The starting design is a 67-residue minibinder of three helices, set against an archaeal arsenite methyltransferase. All structures and binding outcomes here come from computation, not from experiment.

Target sequence: MYNLKAKMFNRKAAGPKSKPDKVISSLSLKEGQHVADIGVGGGYFSFRFAELVGESGKVYGIDTDRKFLEFLETNAKKQGYSNIVTVLAAGKGFPLSSNKLDLVFLRNVCHHIPDRVDYFRELATCLKPDGRVVIIDYSGKGSWSFHRMFGHYVDKETISSEMSEAGYKLSGEYDFLPEQSFQVFRLTD

Starting binder: MSPIARELGDFLEELEDVARDDDDGDDDDDEAEFRRLLRRVAESDGGSEEDAEVLREVMDFVRDFVQ

A model of the two together, with the target as the first chain:
């Protein structure tokens, strides 16, 4: 049903502008960790995370579209991954409760979330004390692109301001993505 | 020529490559719609209201593939 779209998302995620190896190495994931991948699309990053955290860890693949979750489930089975759990985000807010997540990964998703301050306040209840939230999104700067045309962007200053309001602090930042911001947040204490 | 035309051409070529590699045999509404749009583009005469409508349809389709 969404095979073509999911495959295109995976091709783009694996492509040179996305720099997936550098992104993943920057996350410093360890075996046994629990990771939420928000907006799984075709599942490219969910699979990469599942390999890194191993069978003792867990990847929660979260999407609003049931068809993308079905695509992820089918391919996880084909490739032998037993540590990926799909979660449908059917309601408002963060769909997990009582979890103790090491990392929450949002790539190309924040511009779709309407009430981000409230969303990230809810998400905070699911983080370990040293848990991290990673946000990668298009900045809206630069030359013409489909992301700018469709309004699929959010500048990093807006992200930082909203995350600060939601009780987080910026703990890391990377500038190697040509068209996207890459920020790491932790809970303030 | 224009940045939009060049980017659209590159996008459609890339999407065609992905569609050619699809071998799961499932009925894919997105793939069928993409092939229909390609046919309409190939049959377009240029410079008319029909061409503007085709472009609009293509851009609506592209929106589904841009995160």
């Amino acid at each position: 049903m969404y095979n073509l779209k999911a495959k295109m998302f995976n091709r783009k995620a694996a492509g040179p502008k996305s720099k997936p190896d550098k992104v993943i190495s920057s996350l410093s994931l360890k075996e046994g960790q629990h990771v939420a991948d928000i907006g799984v699309g075709g599942g490219y990053f969910s699979f990469r995370f599942a390999e890194l955290v191993g069978e003792s860890g867990k990847v929660y693949g979260i999407d609003t579209d049931r068809k993308f979750l079905e695509f992820l489930e089918t391919n996880a089975k084909k490739q032998g991954y037993s540590n990926i759990v799909t979660v449908l985000a059917a309601g408002k807010g963060f769909p997990l409760s009582s979890n103790k997540l090491d990392l929450v990964f949002l790539r190309n998703v924040c511009h779709h979330i309407p009430d981000r301050v409230d969303y990230f306040r809810e998400l905070a209840t699911c983080l370990k004390p040293d848990g991290r939230v990673v946000i990668i999104d298009y900045s809206g700067k630069g030359s013409w692109s489909f992301h700018r045309m469709f309004g699929h962007y959010v500048d990093k200053e807006t992200i930082s301001s909203e995350m600060s309001e939601a009780g987080y602090k910026l703990s890391g930042e990377y500038d190697f993505l040509p068209e996207q911001s890459f920020q790491v947040f932790r809970l303030t204490d | 020529m224009s940045p939009i035309a060049r980017e659209l051409g590159d996008f459609l070529e890339e999407l065609e490559d992905v569609a050619r590699d699809d071998d799961d045999g499932d009925d894919d509404d997105d793939e069928a719609e993409f092939r229909r749009l390609l046919r309409r583009v190939a049959e377009s005469d240029g410079g008319s209201e029909e061409d503007a409508e085709v472009l609009r349809e293509v851009m609506d389709f592209v929106r589904d593939f841009v995160q």

The binder lies across the target's N-terminal helix and a hydrophobic patch running from W144 to F150. Its first helix brings I4, E7, L8 and F11 to the patch, and forms salt bridges from E14, D17 and neighbouring D22 to the target's K7, R11 and K12. Its third helix also meets the patch, and its last residues hydrogen-bond to the target's N108, H111, H112 and H152. This design is the first running best.

## Mutant 1: position 30

Would you expect D to A at position 30 to weaken binding relative to the running best?

Result: No, comparable binding is predicted, and the running best stands. In the second helix, binder D30 rests on the target's L4, which alanine only grazes. Binder D27 moves against that leucine and may compensate.

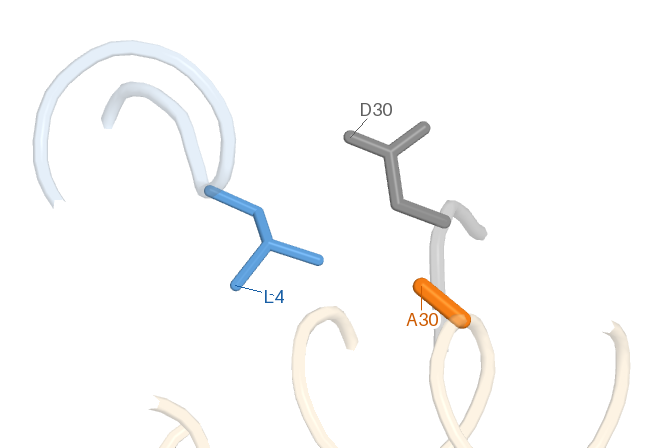
D to A at position 30 beside the target's L4, with the old side chain (overlaid on the new pose) gray, the new one orange and target residues blue. Each close-up shows one of several predicted models, with close polar atoms joined by dashes; only those that persist from model to model count as bonds in the text.

## Mutant 2: position 14

Does E to R at position 14 make the binder hold its target less or more avidly?

Result: Far less avidly, by prediction. Binder E14 lies against the target's M8 and forms salt bridges with R11 and K12. Arginine puts a positive charge beside those basic residues, which probably explains why the mutant finds no reliable placement.

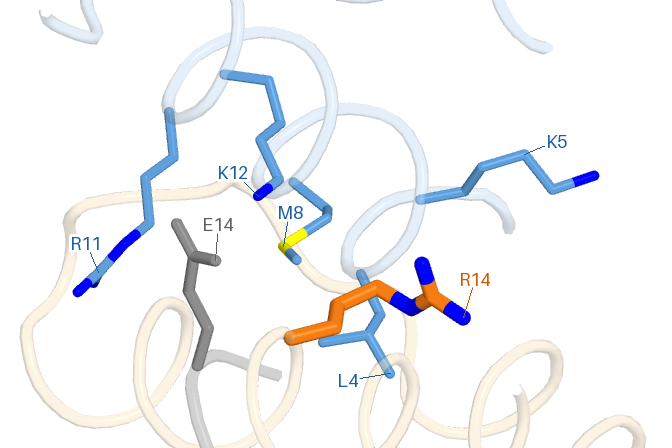
E to R at position 14, overlaid on the earlier pose, near the target's M8, R11 and K12.

## Mutant 3: position 14

What is the expected outcome of E to P at position 14?

Result: Binding is likely to be greatly impaired, and the complex cannot be modelled with confidence. Like arginine, proline removes the acid that pairs with the target's R11 and K12, a plausible shared cause. It may also distort the first helix.

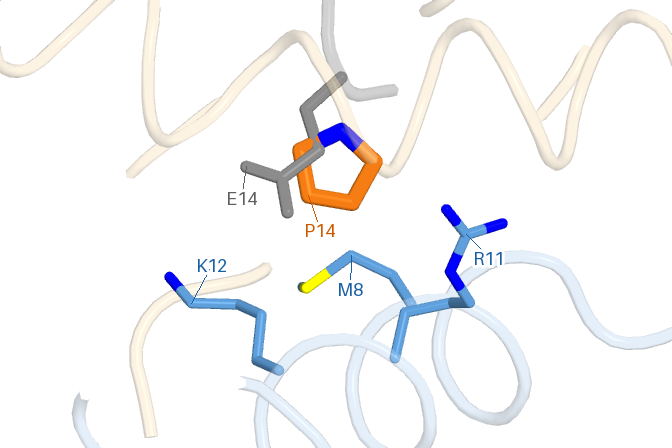
E to P at position 14, with the target's M8, R11 and K12.

## Mutant 4: position 8

Where does L to K at position 8 stand against the running best?

Result: Far behind in predicted binding. Binder L8, in the first helix, sits against the target's F146. With lysine no dependable pose emerges, presumably because a charged group is costly to bury against an aromatic ring.

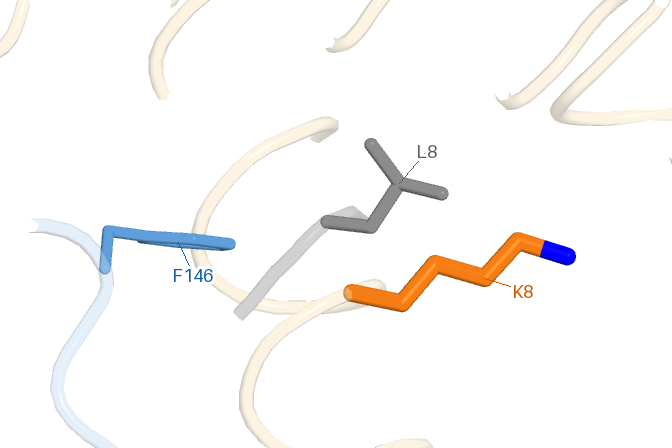
L to K at position 8, with the target's F146.

## Mutant 5: position 67

Would Q to L at position 67 count as an affinity-maturing edit?

Result: No, it erodes predicted affinity, and the pose becomes uncertain. The binder's terminal Q67 touches the target's F9, hydrogen-bonds to N108, and uses its backbone to bond to H111, H112 and H152. Leucine keeps that backbone but lacks the side-chain amide, so it may suit this largely polar pocket poorly.

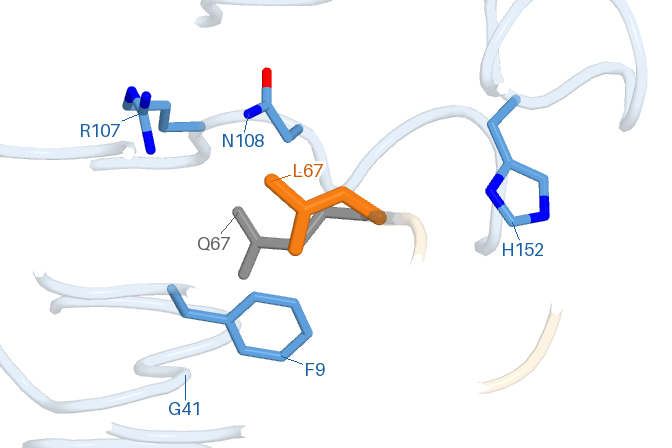
Q to L at position 67, with the target's F9, R107, N108 and H152.

## Mutant 6: position 28

If you tried D to E at position 28, what would you anticipate?

Result: Essentially no change in predicted binding, so the edit is not kept. Neither acid makes lasting contact with the target from this spot in the second helix. Binder E14 loses its salt bridge to the target's R11, at no evident net cost.

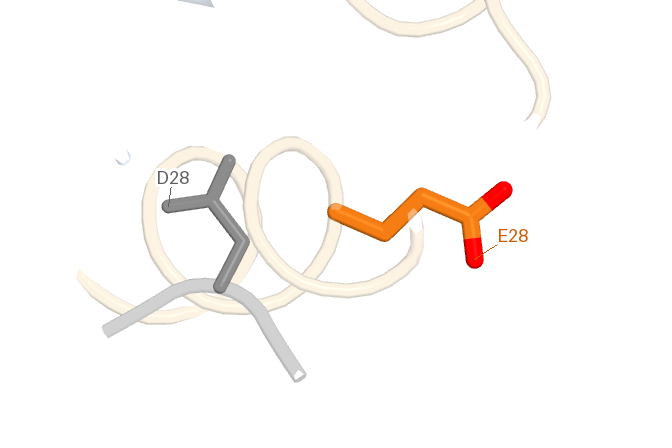
D to E at position 28, the old binder overlaid on the new pose, with no target residue close enough to draw.

## Mutant 7: positions 19, 29 and 63

Would you expect weaker binding from combining A to L at position 19, D to G at position 29 and R to L at position 63?

Result: Yes, much weaker binding is predicted, with no trustworthy pose. Beforehand, binder A19 and D29 only brush the target's L4 and M1 respectively, while R63 lies on F150. Leucine could crowd position 19, glycine could loosen the second helix, or R63 could be missed; the causes cannot be separated.

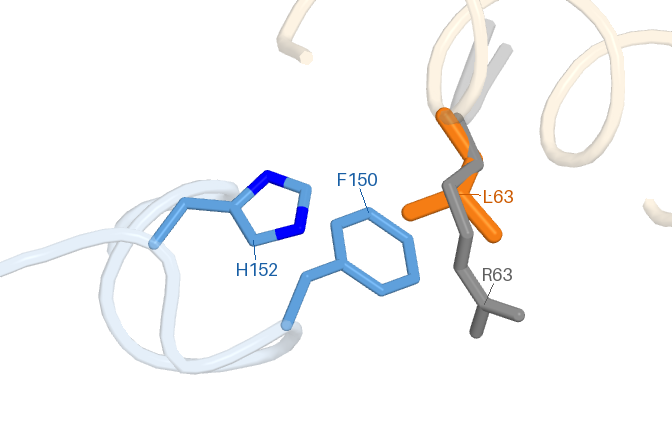
R to L at position 63, with the target's F150 and H152.

## Mutant 8: position 27

Does D to F at position 27 give less or more avid binding?

Result: Far more avid, by prediction, and this mutant becomes the running best. Binder D27, in the loop before the second helix, has no steady partner, and phenylalanine merely skims the target's Y2. However, binder D28 and E31 now settle against Y2, E31 with a hydrogen bond. The gain may be indirect: replacing one of many clustered acids could let the loop rearrange.

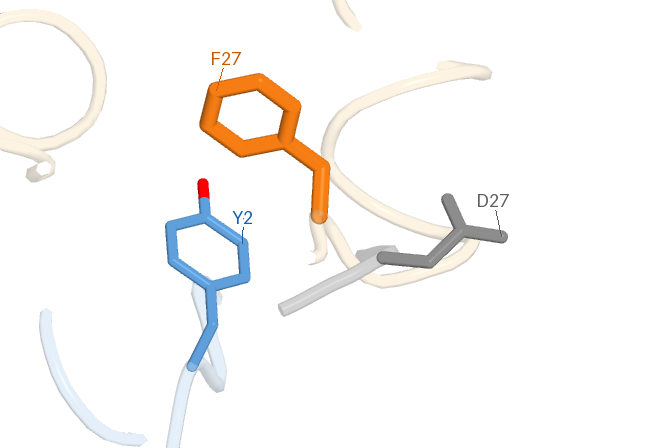
D to F at position 27, with the target's Y2.

## Mutant 9: position 61

What outcome is expected for F to Y at position 61?

Result: Binding is likely to be severely impaired. Binder F61, in the third helix, makes no regular target contact, whereas tyrosine reaches the target's M1. Meanwhile binder F11 leaves the target's F146, and D28 loses both Y2 and a hydrogen bond to the target's L4 backbone. The added hydroxyl may disturb how the binder's helices fit together.

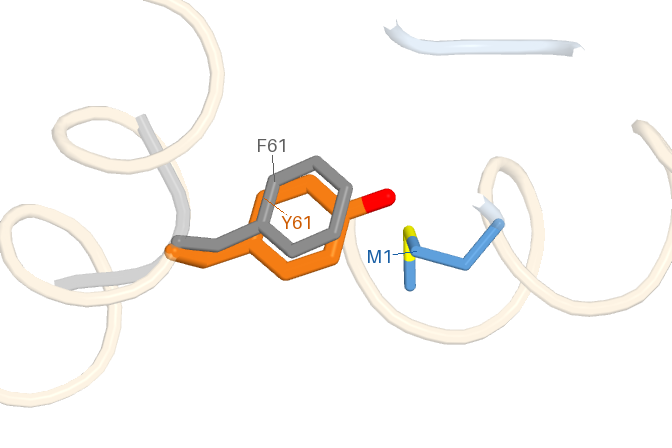
F to Y at position 61, with the target's M1.

## Mutant 10: position 7

Where does E to M at position 7 leave the binder relative to the running best?

Result: Far behind in the predictions, without a credible pose. Binder E7 lies along the target's W144 and F146, so a hydrophobic methionine might seem a natural fit. These contacts do not explain the loss.

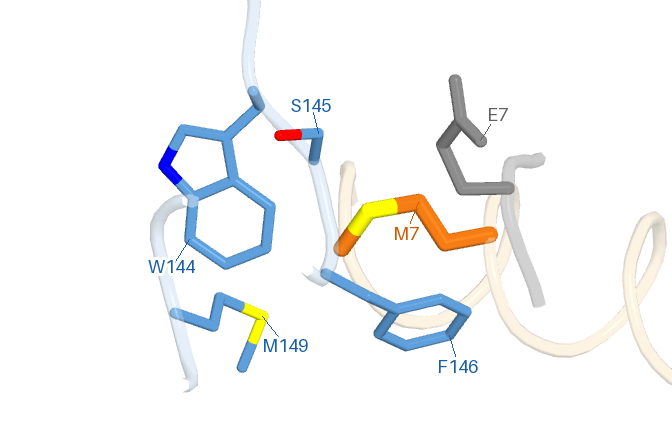
E to M at position 7, with the target's W144, S145, F146 and M149.

## Mutant 11: positions 4, 38 and 64

Is affinity matured by combining I to L at position 4, L to R at position 38 and D to P at position 64?

Result: Yes, predicted affinity improves, and all three edits enter the running best. Leucine at binder position 4 keeps the target's W144 and adds M149, perhaps fitting the patch better. Position 38 stays off the interface, and P64 rests on the target's K5 as D64 did. No single edit can be credited.

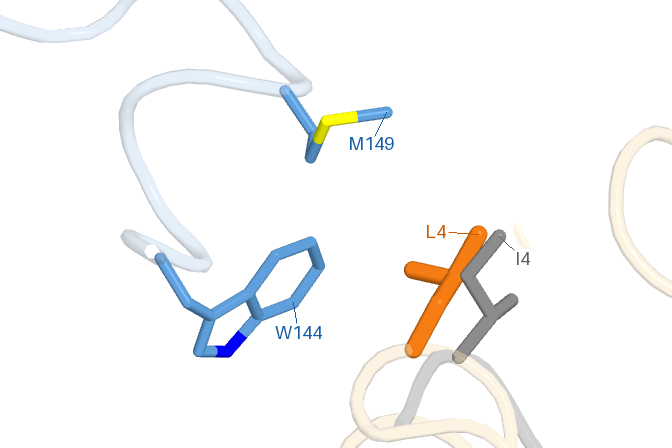
I to L at position 4, with the target's W144 and M149.

## Mutant 12: position 26

What would you anticipate from trying D to E at position 26?

Result: An improvement in predicted binding, making this the running best. Binder D26 has no stable target contact, and the longer glutamate just reaches the target's N3. Binder F27, D30 and F34 now gather on the target's L4 as L15 leaves it, suggesting that the benefit comes from reseating the loop and second helix.

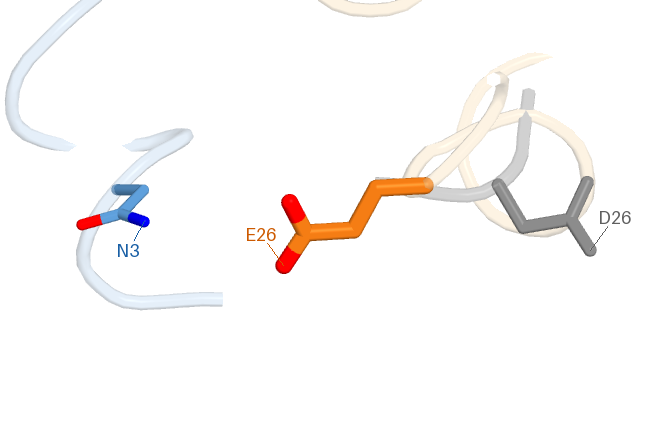
D to E at position 26, with the target's N3.

## Mutant 13: positions 11, 18 and 34

Should binding weaken with F to I at position 11, V to W at position 18 and F to Y at position 34 together?

Result: Yes, far weaker binding is anticipated, and no convincing complex forms. In the running best, binder F11 spans the target's M8 and F146, V18 nestles among L4, K7, M8 and R11, and F34 covers L4. Tryptophan may be too bulky for the valine's niche, but any of the edits could be responsible.

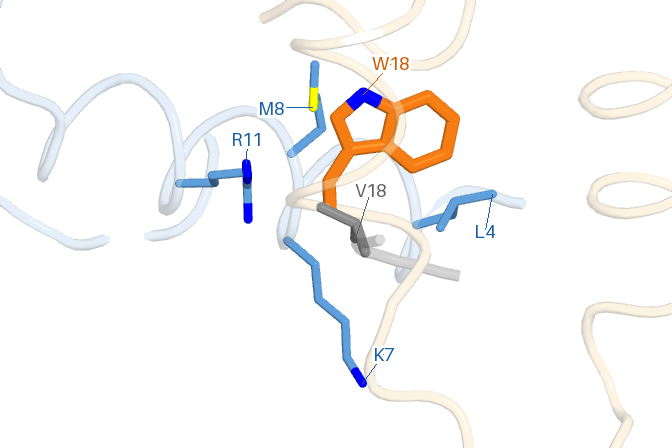
V to W at position 18, overlaid on the earlier pose, with the target's L4, K7, M8 and R11.

## Mutant 14: position 22

Is binding less or more avid after D to A at position 22?

Result: Less avid, as modelled. Both residues make only glancing contact with the target's K7, though alanine removes a favourable charge near it. Binder D17 also loses its salt bridge to the target's R11, and F27 and D30 leave the target's L4, so the aspartate may help position the loop.

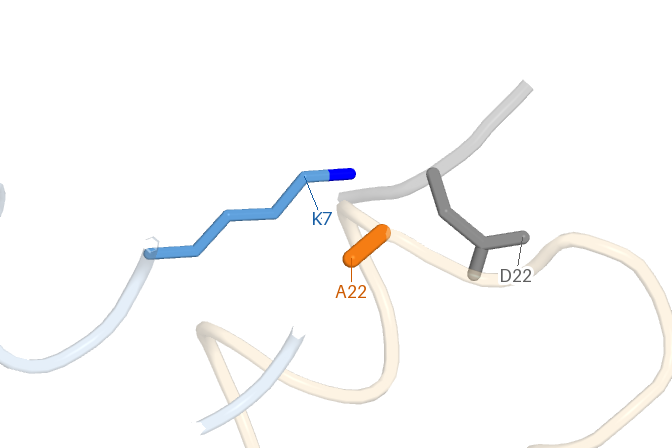
D to A at position 22, with the target's K7.

## Mutant 15: position 15

What do you expect from L to F at position 15?

Result: Binding is likely to be much impaired. Binder L15 touches the target's M8, and phenylalanine reaches the target's L4 as well. Yet binder L8 and F11 both come away from F146, and E14 from M8. The larger ring seems to push the first helix out of position.

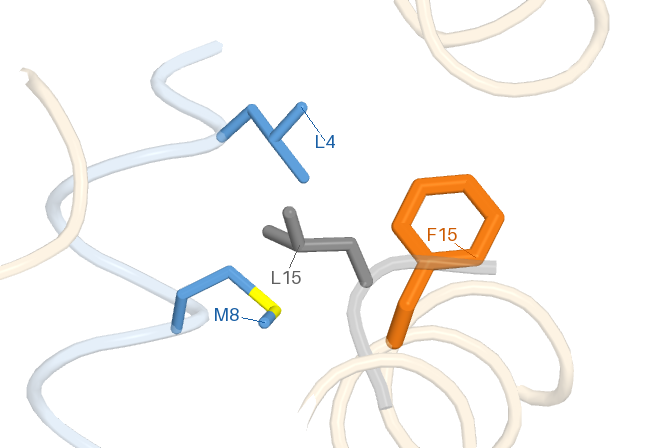
L to F at position 15, with the target's L4 and M8.

## Mutant 16: position 13

Where does E to A at position 13 stand against the running best?

Result: Level in predicted binding, so the edit is not carried forward. Neither residue engages the target, and no other contacts change. Unlike its neighbour E14, this glutamate in the first helix appears dispensable.

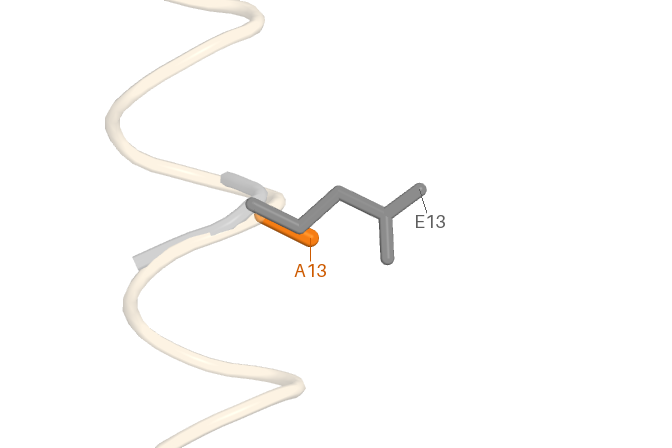
E to A at position 13, with no target residue close enough to draw.

## Mutant 17: position 27

Would F to M at position 27 mature affinity?

Result: No, predicted affinity falls. Binder F27 by now lies against the target's N3, L4 and K7, whereas methionine only brushes Y2. Since aspartate also fares worse here, a rigid aromatic ring probably seats this loop better than either alternative.

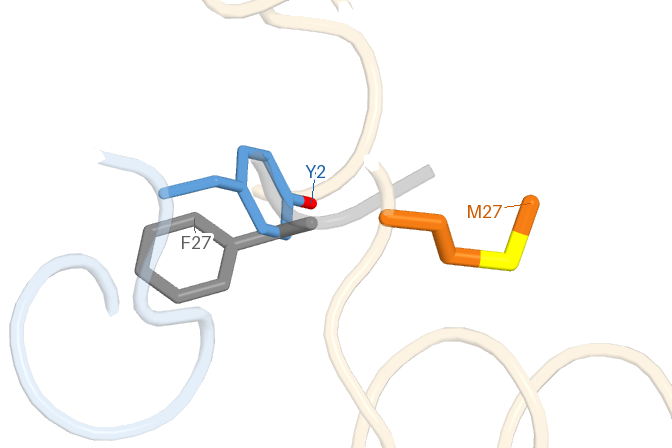
F to M at position 27, the old binder overlaid on the new pose, with the target's Y2.

## What the target wants

The overall best is mutant 12, with a confidently modelled interface and far better predicted binding than the start. It carries I to L at position 4, D to E at position 26, D to F at position 27, L to R at position 38 and D to P at position 64.

Final binder: MSPLARELGDFLEELEDVARDDDDGEFDDDEAEFRRLRRRVAESDGGSEEDAEVLREVMDFVRPFVQ

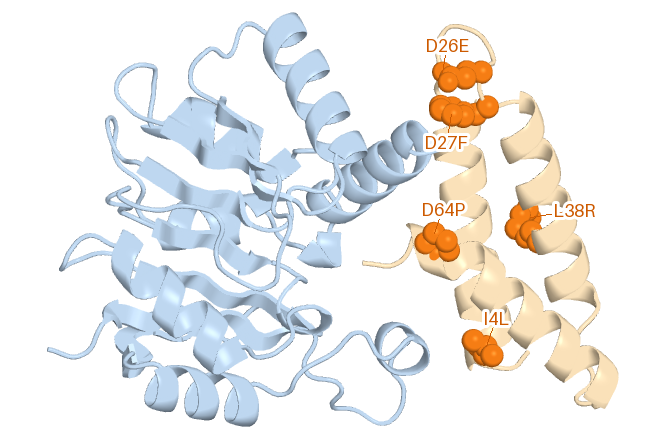
The final complex, target pale blue and binder pale orange, with side chains that differ from the start as orange spheres.

The predictions favor hydrophobic cover on two target surfaces. Binder L4, L8, F11, M59, V62 and V66 cover the patch of W144, F146, M149 and F150. Binder F11, L15, V18, F27, F34 and F65 surround the target's L4 and M8, with leucine preferred at position 15 and phenylalanine at 27. Several of these positions are never edited alone, so their roles rest on modelled contacts.

Around those surfaces, the predictions favor polar residues: acids at binder positions 14, 17 and 22 facing the target's K12, R11 and K7, glutamate at 7 and 26, and glutamine at 67 beside the target's N108. They disfavor a positive charge at 8 or 14, proline at 14, extra bulk at 15 and a hydroxyl at 61. A new contact is a poor bargain when the binder's hold on the target's F146 slips with it.